Side-chain replacements in a minibinder against a Sebaldella MarR regulator

The target was a MarR family transcriptional regulator from Sebaldella.

Target sequence: MKLADIIEILSKRFLNYKIHELEKYNAENINVNFFQYIDVIGDMESPTYGELAQKLNLSKPAITAIVNKLIKQNLVYKEQSMTDKRTFYIKLTKNGLKIFNSCRLAHNDLEKYIAEKLTEEEYKQLVHLLCLVIE

Starting binder: SPEEEEQDRVDRRINKLVFKALKELRERGDEDKMYIAYKAAVTAQMQYDAGEMSPQEALDYFERVLREALQ

A model of the two together, with the target as the first chain:
């Protein structure tokens, strides 16, 4: 089995966990990409519009359109900077935080799936080797 | 506004189509089709969210691609 095959298997497993979590929000009419946007926003901890555009590799008009949709669905809000009145931070609402936490559950499920197959020493070694790759 | 209401209607329709297809493919255990459908949906949804695809173009695309995935 090649590494590429292993990556494909783990990616499909992760997607299965993610879709399972997302199904809980079907009645709330939240599109599939909003989970990705919320996950990124939560992980960056209140980014500016420019920071989010750079992270997602999207234009500022595109990010503005996306953020406006998120605001309309009460998933995020913008907060004006106290020190620079031209800067706005994008923050999760209570509903946005619920979605962010659901996204984290899928990551945790994949990590648990992997960790249960390994000893503590094997797990530490795996993490070490992967860190060398992503540095 | 009437334009915002039409946008909301289209957003709801697209979302229902996507979730219905992904849920059904996951429940069938068809992980290959689920993965392909998810990737297609994410790409098209991002273009639509960014304003690079009109509401009608998005509806036509999602209805076709997801119907094909469910066959």
């Amino acid at each position: 089995m090649k590494l590429a095959d292993i990556i494909e298997i783990l990616s499909k497993r992760f997607l299965n966990y993610k879709i399972h979590e997302l199904e809980k929000y079907n009645a709330e009419n939240i599109n599939v990409n909003f989970f990705q946007y919320i996950d990124v926003i939560g992980d960056m901890e209140s980014p500016t519009y420019g920071e989010l555009a750079q992270k997602l590799n999207l234009s500022k008009p595109a990010i503005t359109a996306i953020v406006n949709k998120l605001i309309k669905q009460n998933l995020v809000y913008k907060e004006q900077s106290m020190t620079d009145k031209r800067t706005f931070y994008i923050k999760l609402t209570k509903n946005g935080l619920k979605i962010f936490n659901s996204c984290r559950l899928a990551h945790n499920d994949l990590e648990k799936y992997i960790a249960e197959k390994l000893t503590e020493e094997e797990y530490k070694q795996l993490v070490h080797l992967l860190c060398l790759v992503i540095e | 506004s009437p334009e915002e209401e039409e946008q909301d209607r289209v957003d709801r329709r697209i979302n229902k189509l996507v979730f219905k297809a992904l849920k059904e493919l996951r429940e069938r255990g068809d992980e290959d089709k689920m993965y392909i459908a998810y990737k297609a949906a994410v790409t098209a949804q991002m273009q639509y969210d960014a304003g690079e695809m009109s509401p009608q173009e998005a509806l036509d695309y999602f209805e076709r691609v997801l119907r094909e995935a469910l066959q």

Nothing was measured in a lab: every structure was predicted, and every effect was judged from the computed interface.

1. Asp11Tyr replaced a residue in the binder's first helix that formed a salt bridge with target Lys69. With it present, the binder's predicted hold stayed about the same. The tyrosine hydrogen-bonded to target Asn31 instead, perhaps an even trade. The starting design remained the template.

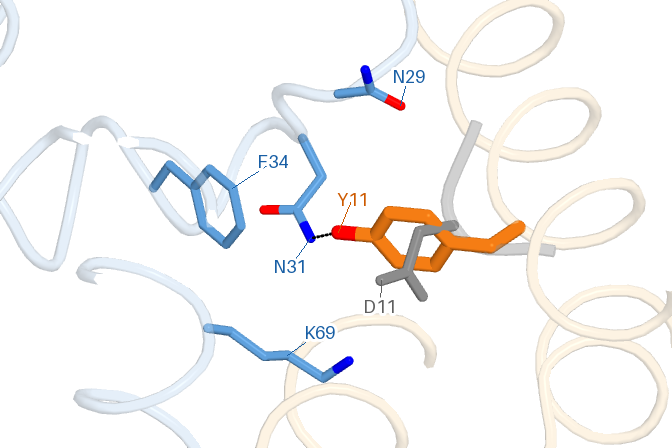
Asp11Tyr beside target Asn29, Asn31, Phe34 and Lys69, with the old side chain gray, the new one orange and target residues blue. These views use one predicted model apiece and draw its polar contacts as dashes; the text goes by what most predictions agree on, which may be fewer bonds.

2. Asp8Glu and Asp11Pro altered first-helix salt bridges to target Lys72 and Lys69, while Tyr38Gly removed a second-helix ring that lay against target Leu15, Ile19 and Val32 and hydrogen-bonded to Lys18. Bottom line: poorer predicted binding. No reliable complex emerged. Proline disrupts helices and glycine would leave that hydrophobic patch uncovered, so either could have contributed.

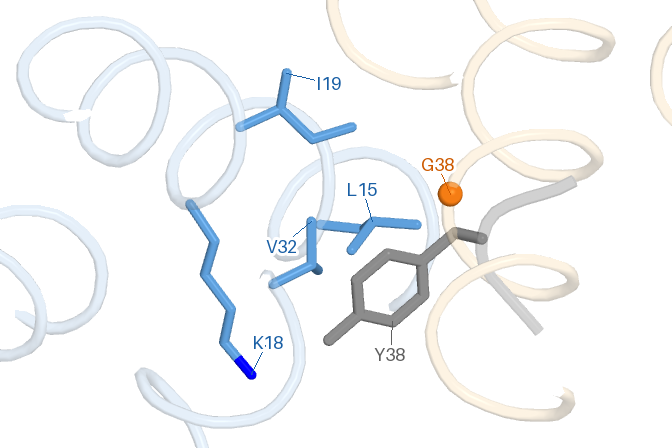
Tyr38Gly with target Leu15, Lys18, Ile19 and Val32.

3. Asn15Tyr, Phe19Leu and Arg26Ser all fell in the first helix. Asn15 had hydrogen-bonded to the target's Asn29–Asn31 loop, Phe19 had contacted target Leu22, Asn26, Val32 and Phe35, and Arg26 had paired with target Glu23. Modeling suggested that the binder lost affinity. Tyr15 leaned on the loop without those hydrogen bonds, Leu19 only grazed the target, and Ser26 bonded to target Asn16 but offered no salt bridge. The losses may have added up.

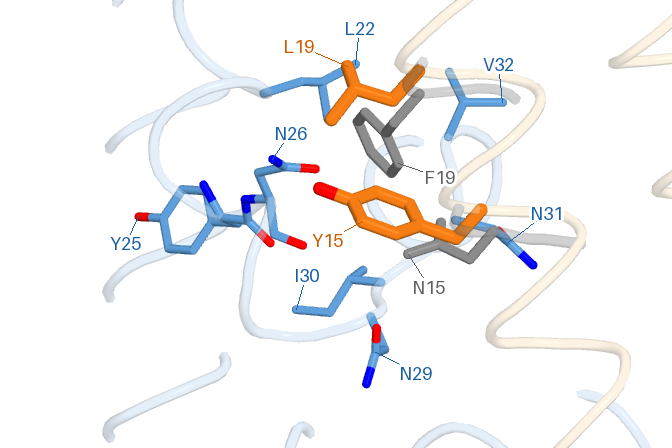
Asn15Tyr and Phe19Leu near target Leu22, Asn26 and Asn29 through Val32.

4. Asn15Val came with Asp32Arg and Asp49Ser in the second helix. Asn15 had bonded to the target loop, Asp32 to target Lys12, and Asp49 to target Asn31, Tyr37 and Lys69. With these in place, the modeled hold loosened greatly, and the binder could not be placed confidently. Valine's side chain cannot hydrogen-bond, arginine might repel Lys12, and serine lacks aspartate's charge, so all were plausible culprits.

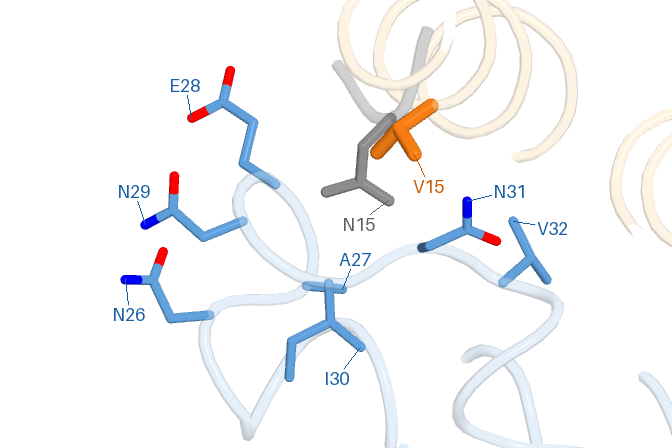
Asn15Val beside target Asn26 through Val32.

5. Lys23Arg changed a first-helix residue resting against target Glu23. The predicted bottom line was essentially unaffected binding. Arginine kept the contact, as seems reasonable for another long, positive side chain. The template stayed unchanged.

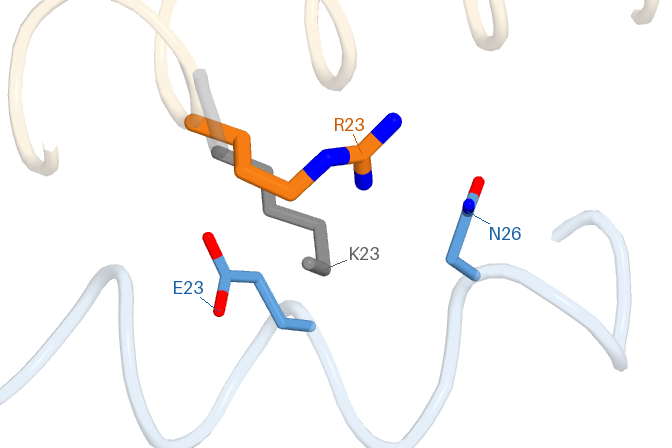
Lys23Arg with target Glu23 and Asn26.

6. Tyr35Phe removed the hydroxyl from a second-helix ring touching target Ser11, Lys12 and Leu15. Modeling suggested a gain in affinity. Phenylalanine kept Lys12 and Leu15, and binder Val42 and Gln45 now reached target Val32. A nonpolar ring probably suited the leucine and the lysine's hydrocarbon stem better. This variant became the template.

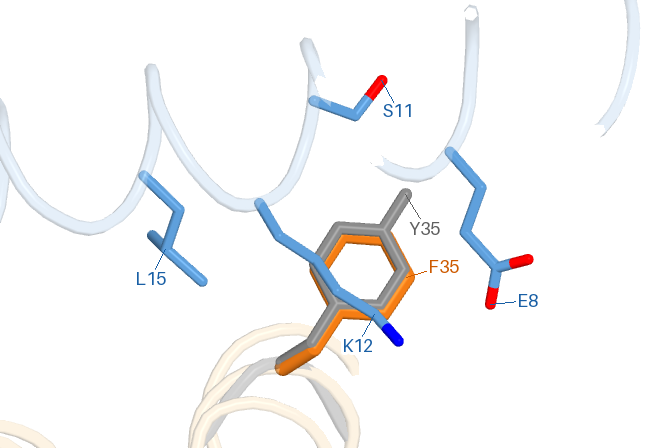
Tyr35Phe with target Glu8, Ser11, Lys12 and Leu15.

7. Met34Ala, Val42Ala, Gln45Arg and Tyr48Met ran along the second helix. Met34 had touched target Leu15 and Asn16, Val42 and Gln45 had met the target around Val32 and Asn33, and Tyr48 had brushed target Lys69. Given this set, the predicted grip weakened sharply, with no dependable binding arrangement. The alanines may have left gaps, and arginine may have crowded the glutamine's site.

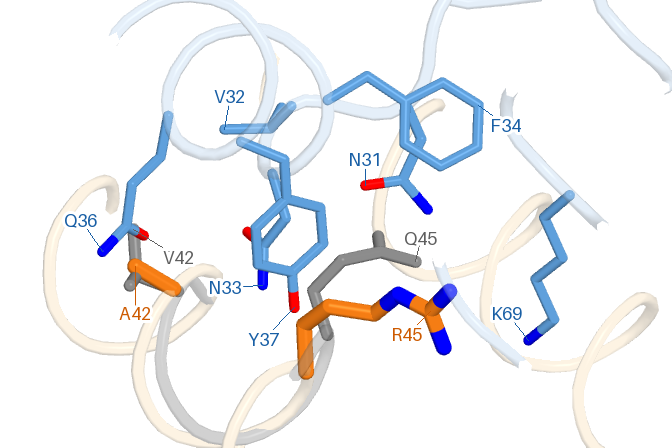
Gln45Arg and Val42Ala near target Asn31, Val32, Asn33, Gln36 and Tyr37.

8. Glu4Asn, Asn15Ser, Glu31Lys and Gln45Glu spanned both helices. Glu4 had paired with target Lys72, Asn15 had touched target Asn31, Glu31 had skimmed target Lys12 and Asn16, and Gln45 had covered target Asn31 through Asn33. The upshot was much poorer predicted binding. Ser15 and Glu45 made backbone hydrogen bonds, but the Lys72 bridge went, as did the contacts of binder positions 42 and 45 with target Val32. Lys31 also put positive charge near target Lys12, possibly adding to the cost.

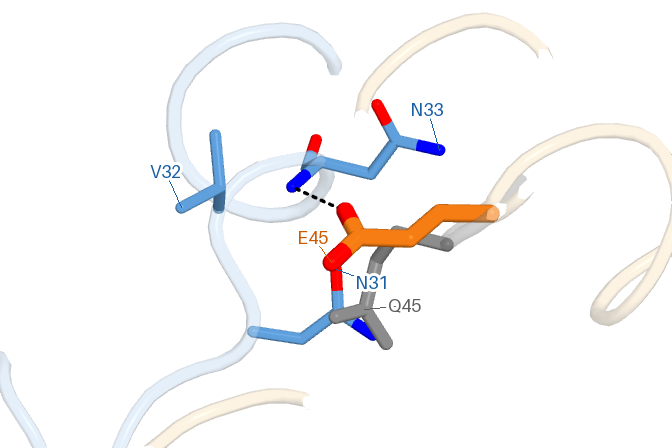
Gln45Glu with target Asn31, Val32 and Asn33.

9. Leu17Gln and Ser54Thr changed first-helix and loop residues with no steady target contact. They accompanied Phe19Trp, where the ring had touched target Leu22 and Asn26, and Asp32His, at the salt bridge to target Lys12. In the model, the binder gained affinity. Trp19 additionally reached target Ile19 and Glu23, while His32 both hydrogen-bonded to Lys12 and lay against it. The broader ring was an attractive explanation, although no replacement was isolated. All were carried into the new template.

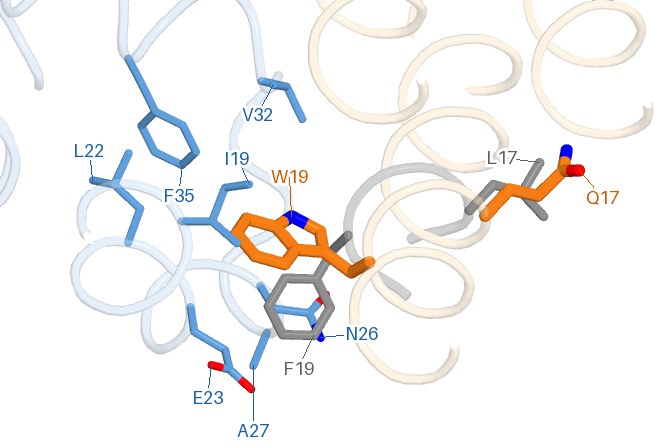
Phe19Trp and Leu17Gln near target Ile19, Leu22, Glu23, Asn26 and Val32.

10. Arg12Ala changed a first-helix residue that grazed target Asn29. With it came Trp19His at the broad ring contact, Glu31His at a residue now bonded to target Arg13 and Asn16, and His32Phe at the hydrogen bond to target Lys12. With these present, the computed hold loosened markedly. His19 no longer reached Ile19 or Glu23, His31 lost the Arg13 salt bridge, and Phe32 touched Lys12 without bonding. Reduced coverage and lost polar pairing probably both counted.

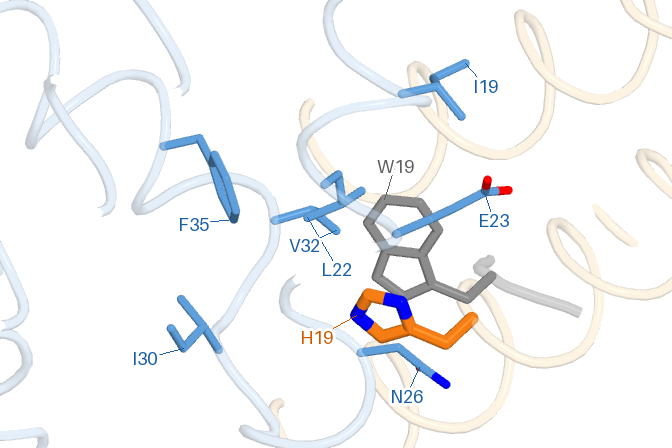
Trp19His near target Ile19, Leu22, Glu23, Asn26 and Val32.

11. Arg12Lys alone altered that faint contact with target Asn29. Bottom line: far poorer predicted binding. Lysine found no steady partner. Binder Gln7 lost its hydrogen bond to target Lys69 and binder Asp11 left target Asn31, though Asn15 gained backbone bonds. These shifts did not readily explain so large a drop.

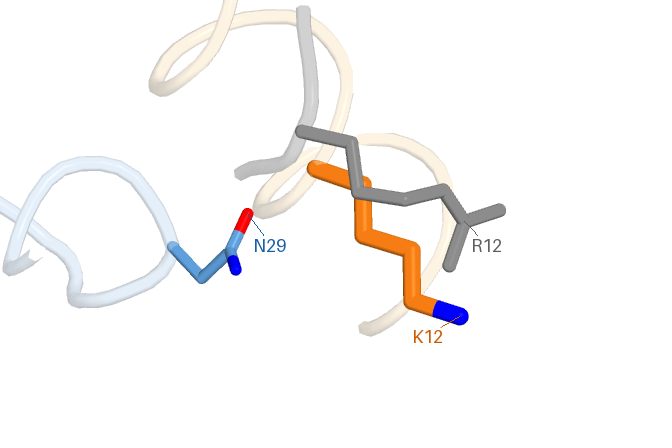
Arg12Lys beside target Asn29.

12. Arg12Met, Arg26Ile, Glu31Asn and Phe35His changed, respectively, the faint contact with target Asn29, the salt bridges to target Glu23 and Arg13, and the ring against target Lys12 and Leu15. Modeling suggested a steep loss of affinity and gave no trustworthy complex. Removing charge pairs while making the ring more polar was a likely cause.

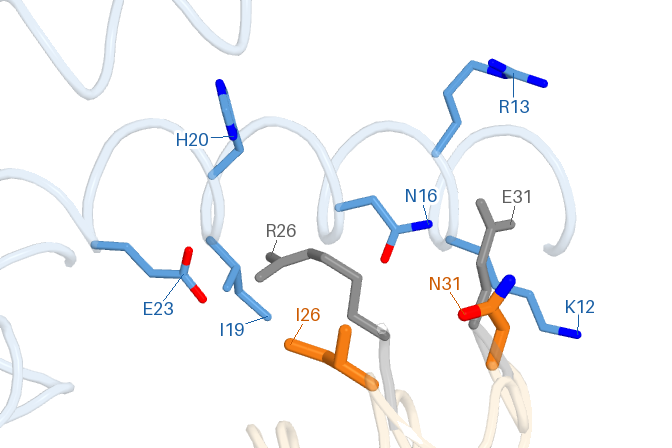
Arg26Ile and Glu31Asn near target Lys12, Arg13, Asn16, Ile19, His20 and Glu23.

13. Asp11Gly removed a hydrogen bond to target Asn31, Arg12Lys again altered the residue near target Asn29, and Glu52Lys changed a loop residue with no lasting target contact. Provided all were present, the predicted hold tightened. Gly11 and Lys12 only brushed Asn31, but binder Asn15 settled against it and bonded to the backbone of target Ile30, and binder Met46 reached target Gln36. Since Arg12Lys alone had fared much worse, its effect evidently depended on the other replacements, though the contacts did not show how. This variant became the template.

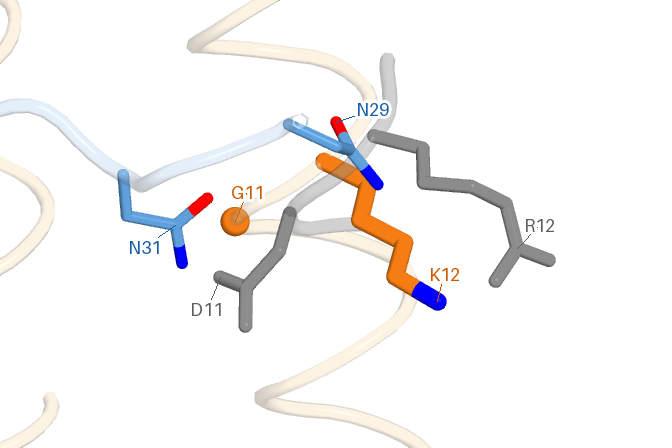
Asp11Gly and Arg12Lys with target Asn29 and Asn31.

14. Asp49Ile replaced a second-helix residue that hydrogen-bonded to target Asn33 and Tyr37, touched Ile66 and formed a salt bridge with Lys69. The net prediction was poorer binding. Isoleucine rested against target Ala62, Ile66 and Lys69, but nonpolar contact apparently could not make up for the polar network. Farther away, binder Arg26 also lost its bridge to target Glu23.

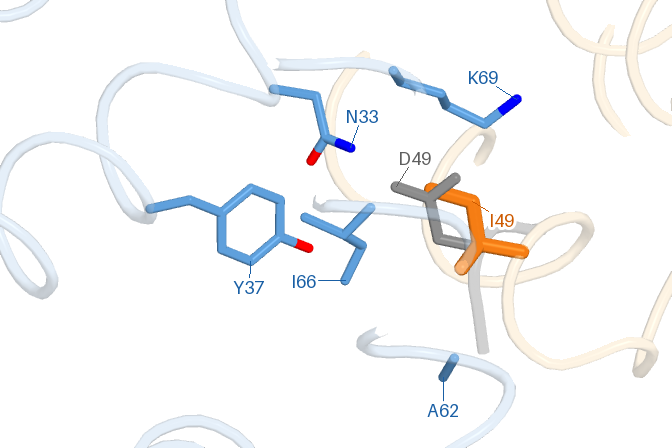
Asp49Ile with target Asn33, Tyr37, Ala62, Ile66 and Lys69.

15. Met34Thr shortened a second-helix side chain lying against target Asn16. Modeling indicated that the binder lost much of its affinity. Threonine still touched Asn16, but binder Trp19 lost target Ile19 and binder Val42 lost target Val32. A short, branched residue may have changed how the helices sat, which the local contact alone would not reveal.

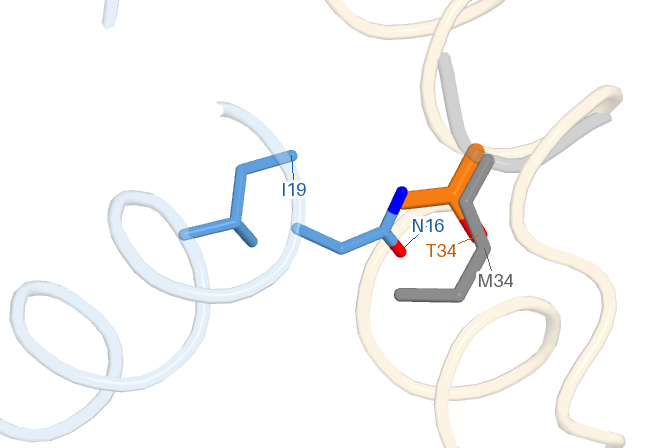
Met34Thr with target Asn16 and Ile19.

16. Gln45Thr changed a second-helix residue that touched target Asn31 and Asn33 and hydrogen-bonded to the backbone of Val32 and Asn33. With threonine there, the predicted hold loosened. Only the contact with Asn33 survived, presumably because threonine was too short to reach the backbone.

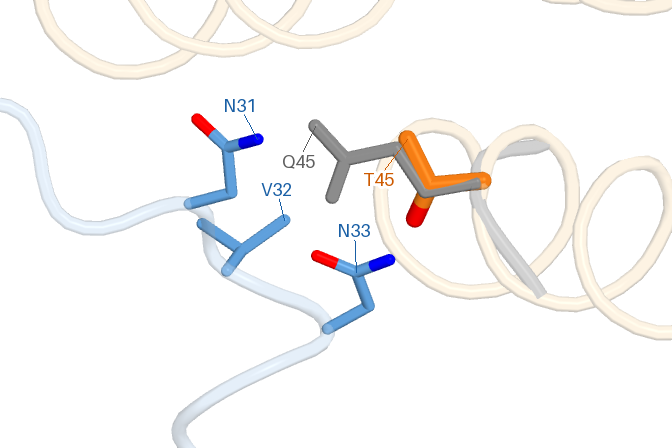
Gln45Thr with target Asn31, Val32 and Asn33.

17. Phe35Leu replaced the second-helix ring against target Lys12 and Leu15. Bottom line: much poorer computed binding. Leucine kept both neighbors, but binder Glu31 lost its salt bridge to target Arg13. Hydrophobicity alone seemed insufficient, and the flat ring may have helped position this end of the helix.

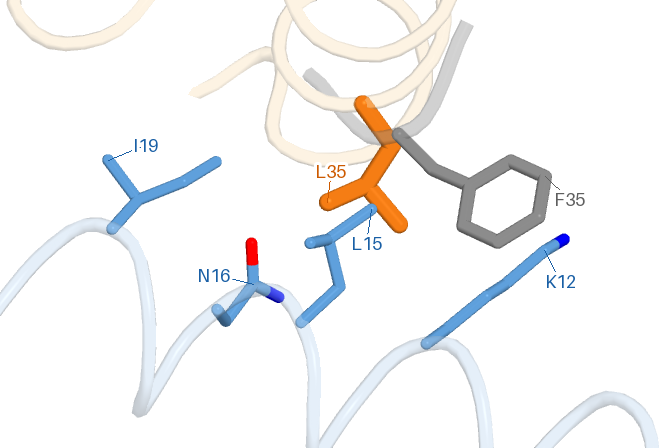
Phe35Leu with target Lys12, Leu15, Asn16 and Ile19.

The best design was variant 13, which had a confidently modeled interface and was predicted to bind far better than the start. It carried Asp11Gly, Arg12Lys, Leu17Gln, Phe19Trp, Asp32His, Tyr35Phe, Glu52Lys and Ser54Thr.

Final binder: SPEEEEQDRVGKRINKQVWKALKELRERGDEHKMFIAYKAAVTAQMQYDAGKMTPQEALDYFERVLREALQ

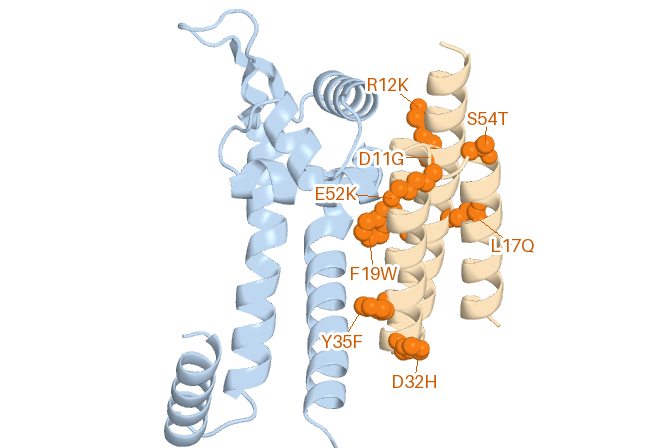
The final complex, with the target pale blue, the binder pale orange and side chains that differ from the start as orange spheres.

The predictions favored aromatic coverage of the target's Leu15, Ile19, Leu22 and Val32, supplied by binder Trp19, Phe35 and Tyr38 and supported by Leu22 and Val42. Single replacements gave the clearest preferences: phenylalanine over tyrosine or leucine at 35, methionine over threonine at 34, glutamine over threonine at 45 for reaching the target backbone, and aspartate over isoleucine at 49 for target Asn33, Tyr37 and Lys69.

With less certainty, because they changed only in groups, the predictions also favored binder Asn15 against the target loop, Arg26 opposite target Glu23, Glu31 opposite target Arg13 and a hydrogen-bonding residue such as His32 beside target Lys12. Positions 11 and 23 tolerated some change, while lysine at 12 depended on context. The changes to avoid, by these models, were shrinking the central aromatics, shortening residues 34 or 45, and removing the charge pairs at 26, 31 and 49.